User: The target is UPF0125 protein EB048_10525 from a Gammaproteobacteria bacterium.

Target sequence: MMRCAFATALVEWQGEIGLELPDGATAAEALQVARSQIEAQLAGQGVMSSKAWLASWEHAPIGIFGEACERDQILRNGDRVELYRPLAVDPKAARRARAKEAQTEKGRNPLTAKPRKR

Starting nanobody, numbered sequentially rather than by an antibody scheme: EVQLVESGGGLVQPGGSLRLSCAASGFTFSWYIMSWVRQAPGKGLEWIGRIWSAGYTEYNPSLQSLVTISRDNSKNTLYLQMNSLRAEDTATYYCARVFSLNNDYDYWGQGTTVTVSS

Advisor: Every structure and effect on binding described here is a computed prediction, not a measurement.

User: What does the first round, L101K in the binder's CDR3, do?

Advisor: It is predicted to diminish binding sharply. Leu101 only grazes the target's Val33, and the lysine variant cannot be placed reliably. A charge may be unwelcome beside that nonpolar residue.

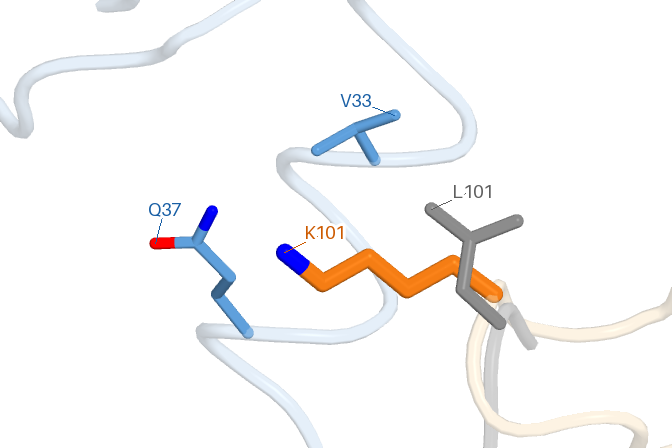
L101K overlaid on the earlier pose near target Val33 and Gln37, with the old side chain gray, the new one orange and target residues blue. Throughout, dashed lines are the polar contacts of just the one model drawn; the text counts only contacts that most of the models share.

User: And Y56F, in CDR2?

Advisor: Predicted affinity is about the same. Either ring rests against the target's Pro22, suggesting that the hydroxyl adds little. The starting sequence remains the working design.

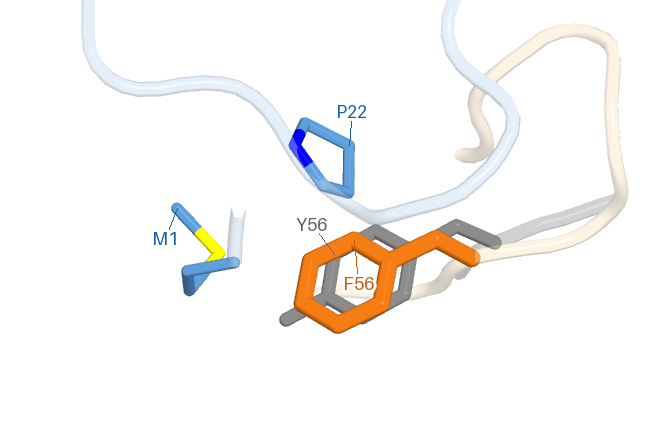
Y56F with target Met1 and Pro22.

User: What about W31H+Y56F+F99Y, one swap in each CDR?

Advisor: Together they are expected to enhance affinity, and this becomes the working design. His31 keeps tryptophan's contacts with target Ala28 and Arg71 and adds a hydrogen bond to Asp72, while Phe56 stays on target Pro22. Tyr99 retains phenylalanine's contacts with target Arg35 and Leu54 and gains a hydrogen bond to Glu39. The pose also moves, so this round alone cannot assign credit.

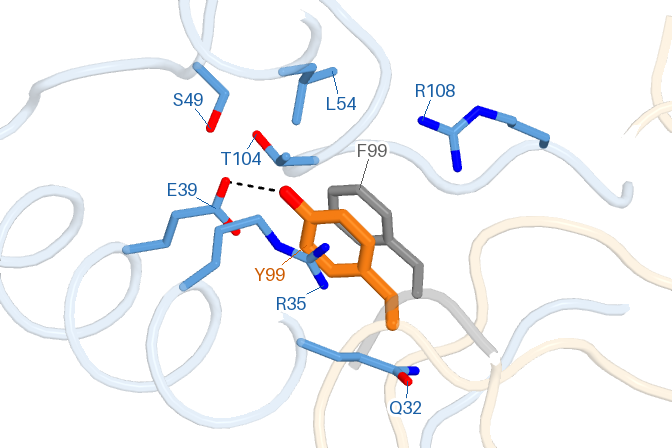
F99Y with target residues including Arg35, Glu39 and Leu54.

User: How does Y99H fare?

Advisor: It is predicted to bind much more weakly. Histidine still touches the target's Arg35 but loses Glu39 and Leu54, perhaps because its shorter side chain cannot span them.

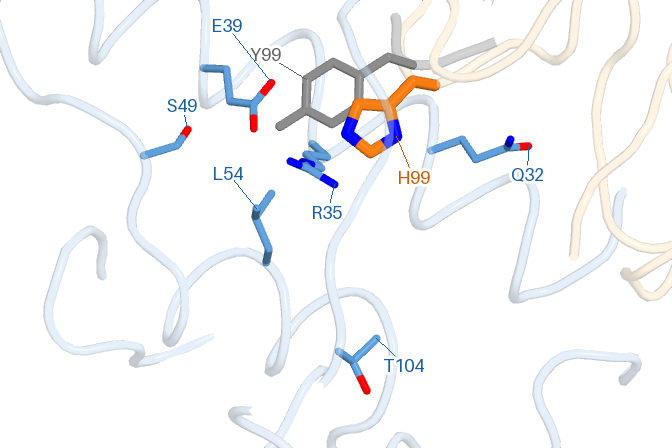
Y99H near target Arg35, Glu39 and Leu54.

User: What if that position reverts, with Y99F?

Advisor: Predicted affinity is far lower. The binder shifts, and phenylalanine keeps only its packing against target Arg35. Since this swap removes just the hydroxyl, the hydrogen bond to the target's Glu39 probably helps seat the loop.

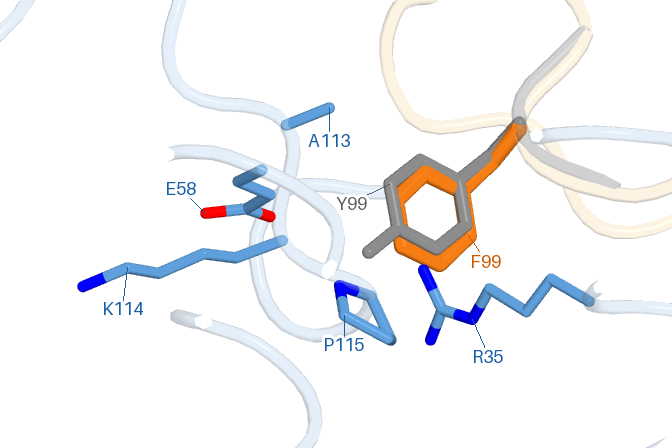
Y99F, with the old binder overlaid on the new pose, near target Arg35 and Glu58.

User: And reverting CDR1 with H31W?

Advisor: Binding is expected to stay about level. Both rings lie against target Ala28 and Arg71, and the bond to Asp72 appears dispensable. With Y56F also neutral alone, Tyr99 is the likeliest source of the triple swap's gain. His31 stays.

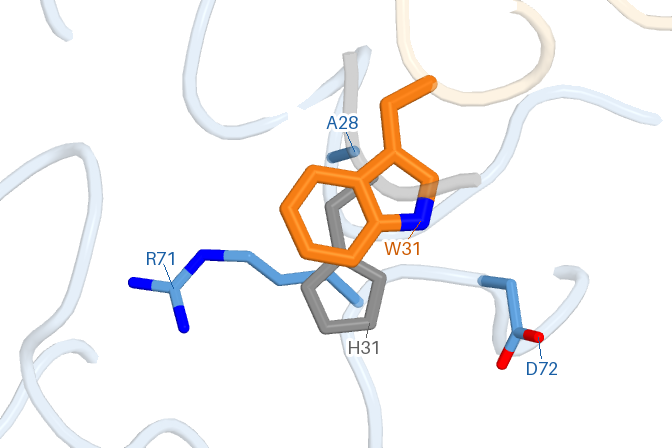
H31W with target Ala28, Arg71 and Asp72.

User: What does R50Q do in CDR2?

Advisor: It is expected to hurt. Neither residue touches the target consistently, so direct contacts do not explain the loss.

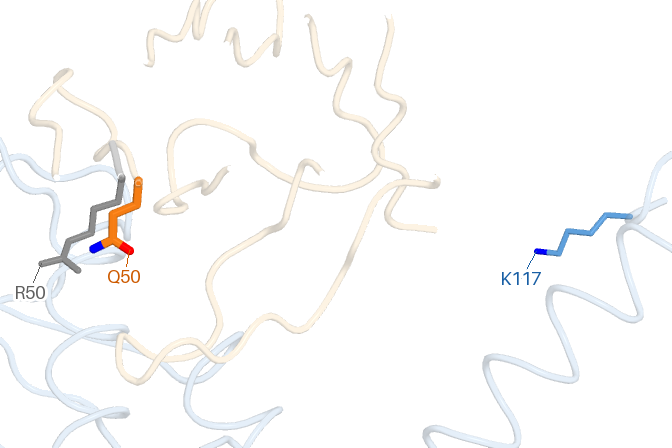
R50Q with target Lys117.

User: How about Y99N?

Advisor: This is expected to reduce affinity greatly. Asparagine hydrogen-bonds to the target's Arg35 but gives up tyrosine's packing and its bond to Glu39. Polarity without the ring's reach seems insufficient.

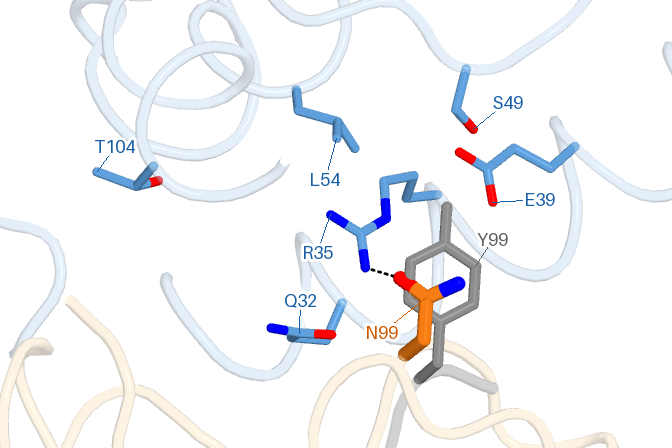
Y99N near target Arg35, Glu39 and Leu54.

User: What happens with W52H, in CDR2?

Advisor: The variant is predicted to bind more weakly. Trp52 covers the target's Leu21, Pro22, Glu29 and Val33. Histidine gains a hydrogen bond to Glu29 but leaves Leu21 and Val33, and the binder's Tyr99 loses hold of target Arg35. New polar bonds apparently cannot replace the broad nonpolar contact.

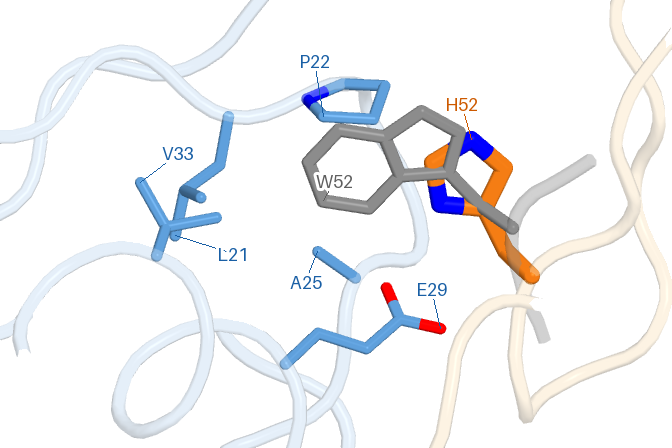
W52H with target Leu21, Pro22, Glu29 and Val33.

User: And A54R, in the same loop?

Advisor: It is predicted to boost binding and joins the working design. Alanine touches the target's Gly24, whereas arginine reaches Ile74 in another loop. No salt bridge appears, so the benefit may come from packing by its long side chain.

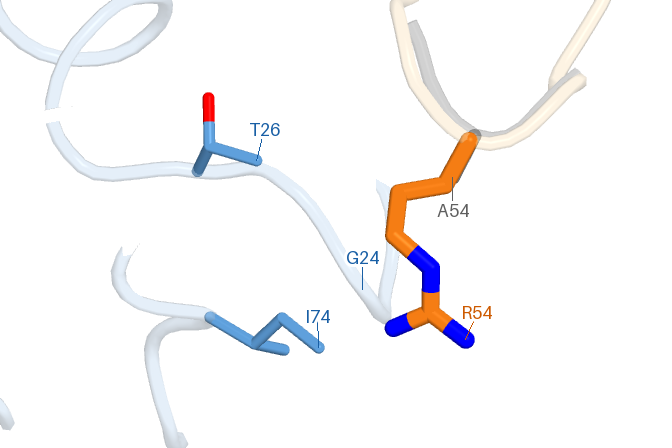
A54R with target Gly24, Thr26 and Ile74.

User: What follows from R54H?

Advisor: Predicted affinity is lower, so Arg54 stays. Histidine keeps target Ile74 and adds Gly24 and Thr26, so the contacts offer no clear reason for the drop.

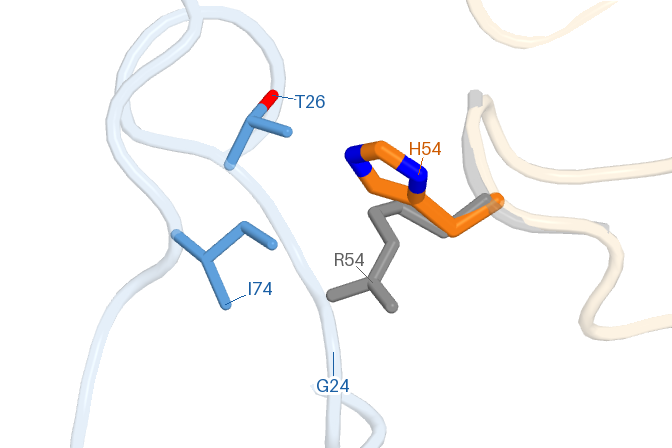
R54H with target Gly24, Thr26 and Ile74.

User: What does H31W do now that Arg54 is present?

Advisor: Again, predicted affinity is essentially unchanged. Either ring meets the target's Ala28 and Arg71, and the larger one finds no extra partner. The working design keeps His31.

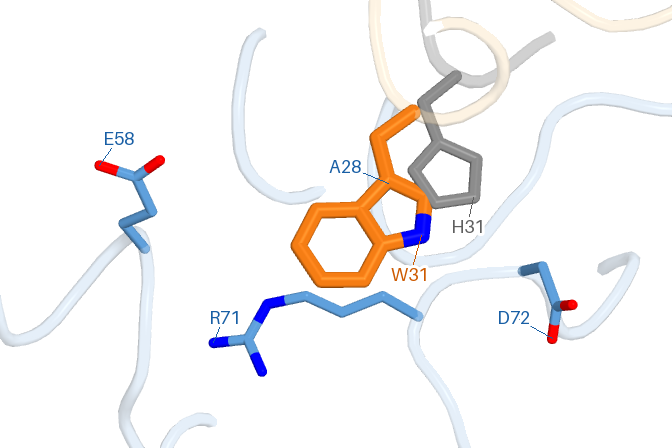
H31W with target Ala28, Glu58, Arg71 and Asp72.

User: How does Y99D turn out?

Advisor: It is expected to hurt badly. Aspartate forms a salt bridge with the target's Arg35, but the ring's packing and the bond to Glu39 disappear. Its negative charge may also repel that glutamate.

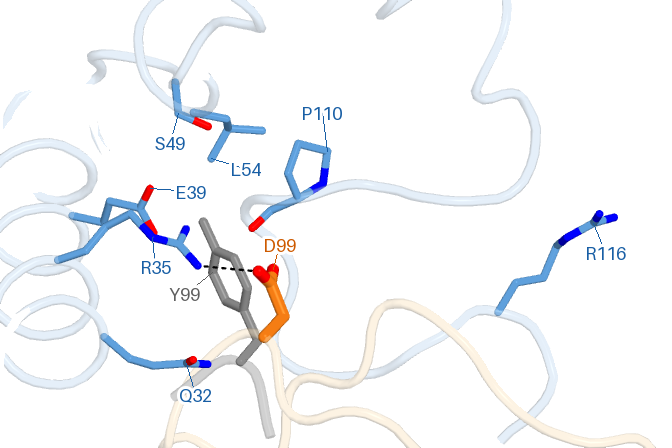
Y99D near target Gln32, Arg35 and Glu39.

User: And the charge reversal D106K, in CDR3?

Advisor: Predicted affinity is much lower. Asp106 has no stable target partner, and lysine merely brushes target Ser49. The pose changes, with the binder's Arg97 gaining a salt bridge to target Glu58. Asp106 might support the shape of CDR3, but the contacts do not establish that.

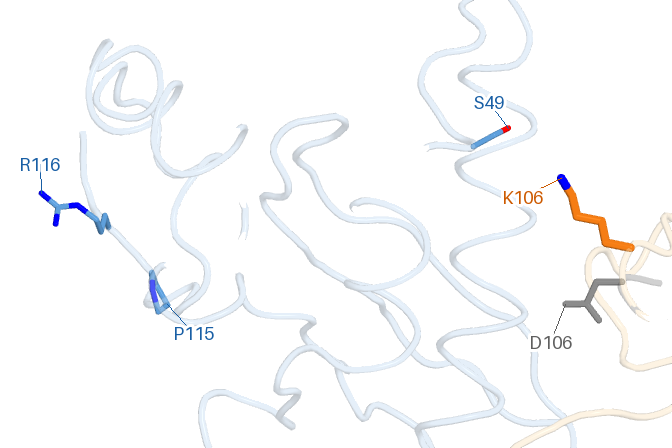
D106K with target Ser49, Pro115 and Arg116.

User: What about F56I?

Advisor: The variant is predicted to bind more tightly and becomes the working design. Isoleucine keeps the contact with target Pro22 and adds Gly24. Its compact, branched shape may fit this loop better than a flat ring.

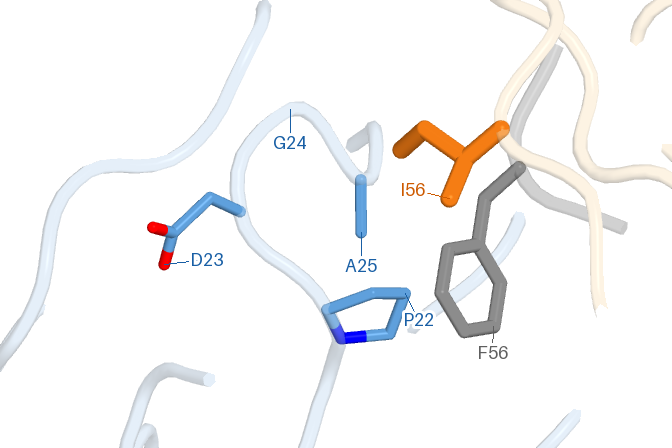
F56I with target Pro22, Asp23, Gly24 and Ala25.

User: What comes of T28S+Y32R+I56L, across CDR1 and CDR2?

Advisor: The combination is predicted to diminish binding greatly. Ser28 loses threonine's faint touch on target Glu58. Arg32 hydrogen-bonds to the target's Gln32 but lacks tyrosine's bond to Glu58, and Leu56 keeps target Pro22 while losing Gly24. Any of these could contribute, and none is tested alone.

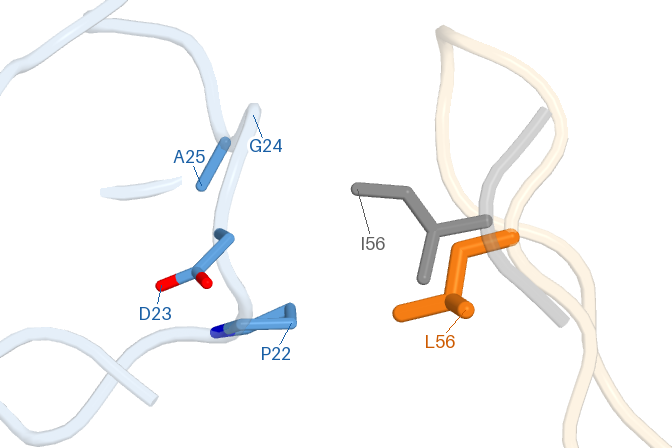
I56L with target Pro22, Asp23, Gly24 and Ala25.

User: How does W52H fare in this working design?

Advisor: Here it is expected to reduce affinity steeply. Histidine retains the target's Pro22 and Glu29 but loses Leu21 and Ala25. An added hydrogen bond from binder Ser53 to target Glu29 does not appear to compensate, again suggesting that tryptophan's breadth matters.

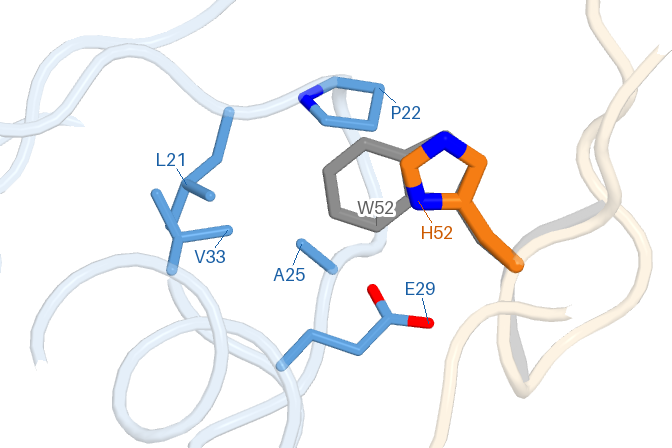
W52H with target Leu21, Pro22, Ala25 and Glu29.

User: And L101V?

Advisor: Predicted affinity is lower. Leu101 now sits against the target's Val33, which valine scarcely reaches. Taken with the lysine result, this suggests a need for both length and nonpolar character.

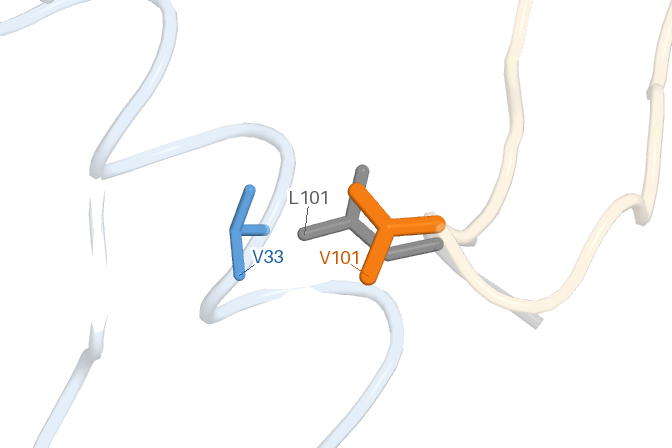
L101V, with the old binder overlaid on the new pose, beside target Val33.

User: What does I33Y+S53W+V98Y do, with a swap in each CDR?

Advisor: It is expected to hurt severely. In the working design, Ile33 and Val98 make backbone hydrogen bonds with target Gln32, and Ser53 makes one with target Glu29. The variant has no reliable placement. Three bulky rings may crowd that helix, though no single swap can be blamed.

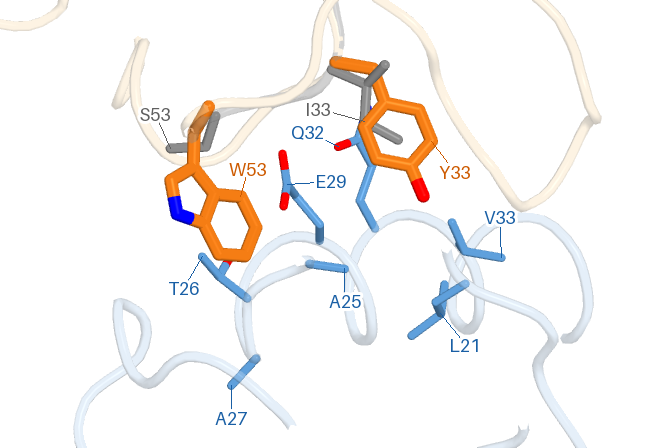
I33Y and S53W overlaid on the earlier pose near target Thr26, Glu29 and Gln32.

User: Which design is best overall?

Advisor: The working design carrying W31H+A54R+Y56I+F99Y relative to the start. Its predicted affinity is far higher, and its interface is modelled with confidence.

Final sequence: EVQLVESGGGLVQPGGSLRLSCAASGFTFSHYIMSWVRQAPGKGLEWIGRIWSRGITEYNPSLQSLVTISRDNSKNTLYLQMNSLRAEDTATYYCARVYSLNNDYDYWGQGTTVTVSS

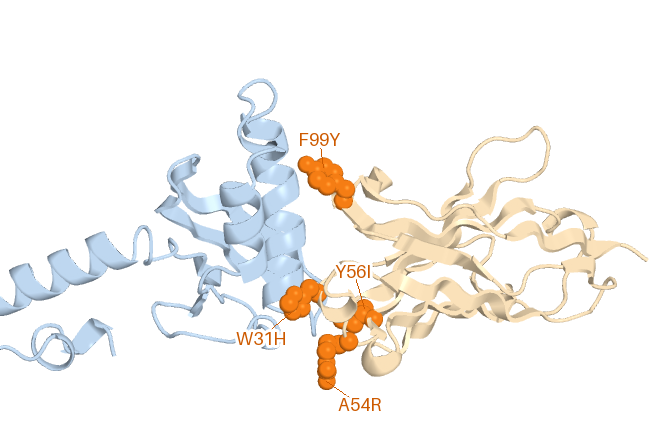
The final complex, with the target pale blue, the binder pale orange and side chains that differ from the start as orange spheres.

User: What does this target want from a binder?

Advisor: Along the target helix from Glu29 to Glu39, the predictions favor tyrosine at binder position 99, apparently for both its ring and its hydroxyl. In the final model it rests on target Ser36 rather than Arg35, but the bond to Glu39 persists. The binder's Leu101 supplies nonpolar reach to target Val33, while binder Ile33, Ser53 and Val98 hold the helix through backbone hydrogen bonds.

In CDR2, they favor broad Trp52 over target Leu21 and Pro22, long Arg54 against target Thr26 and Ile74, and branched Ile56 beside target Pro22 and Gly24. In CDR1, position 31 accepts histidine or tryptophan, and Tyr32 bonds to target Glu58.

They argue against shrinking binder positions 52 or 99, putting lysine or a shorter side chain at 101, or enlarging 33, 53 and 98 together. They also favor keeping the binder's Arg50 and Asp106, even though neither steadily touches the target.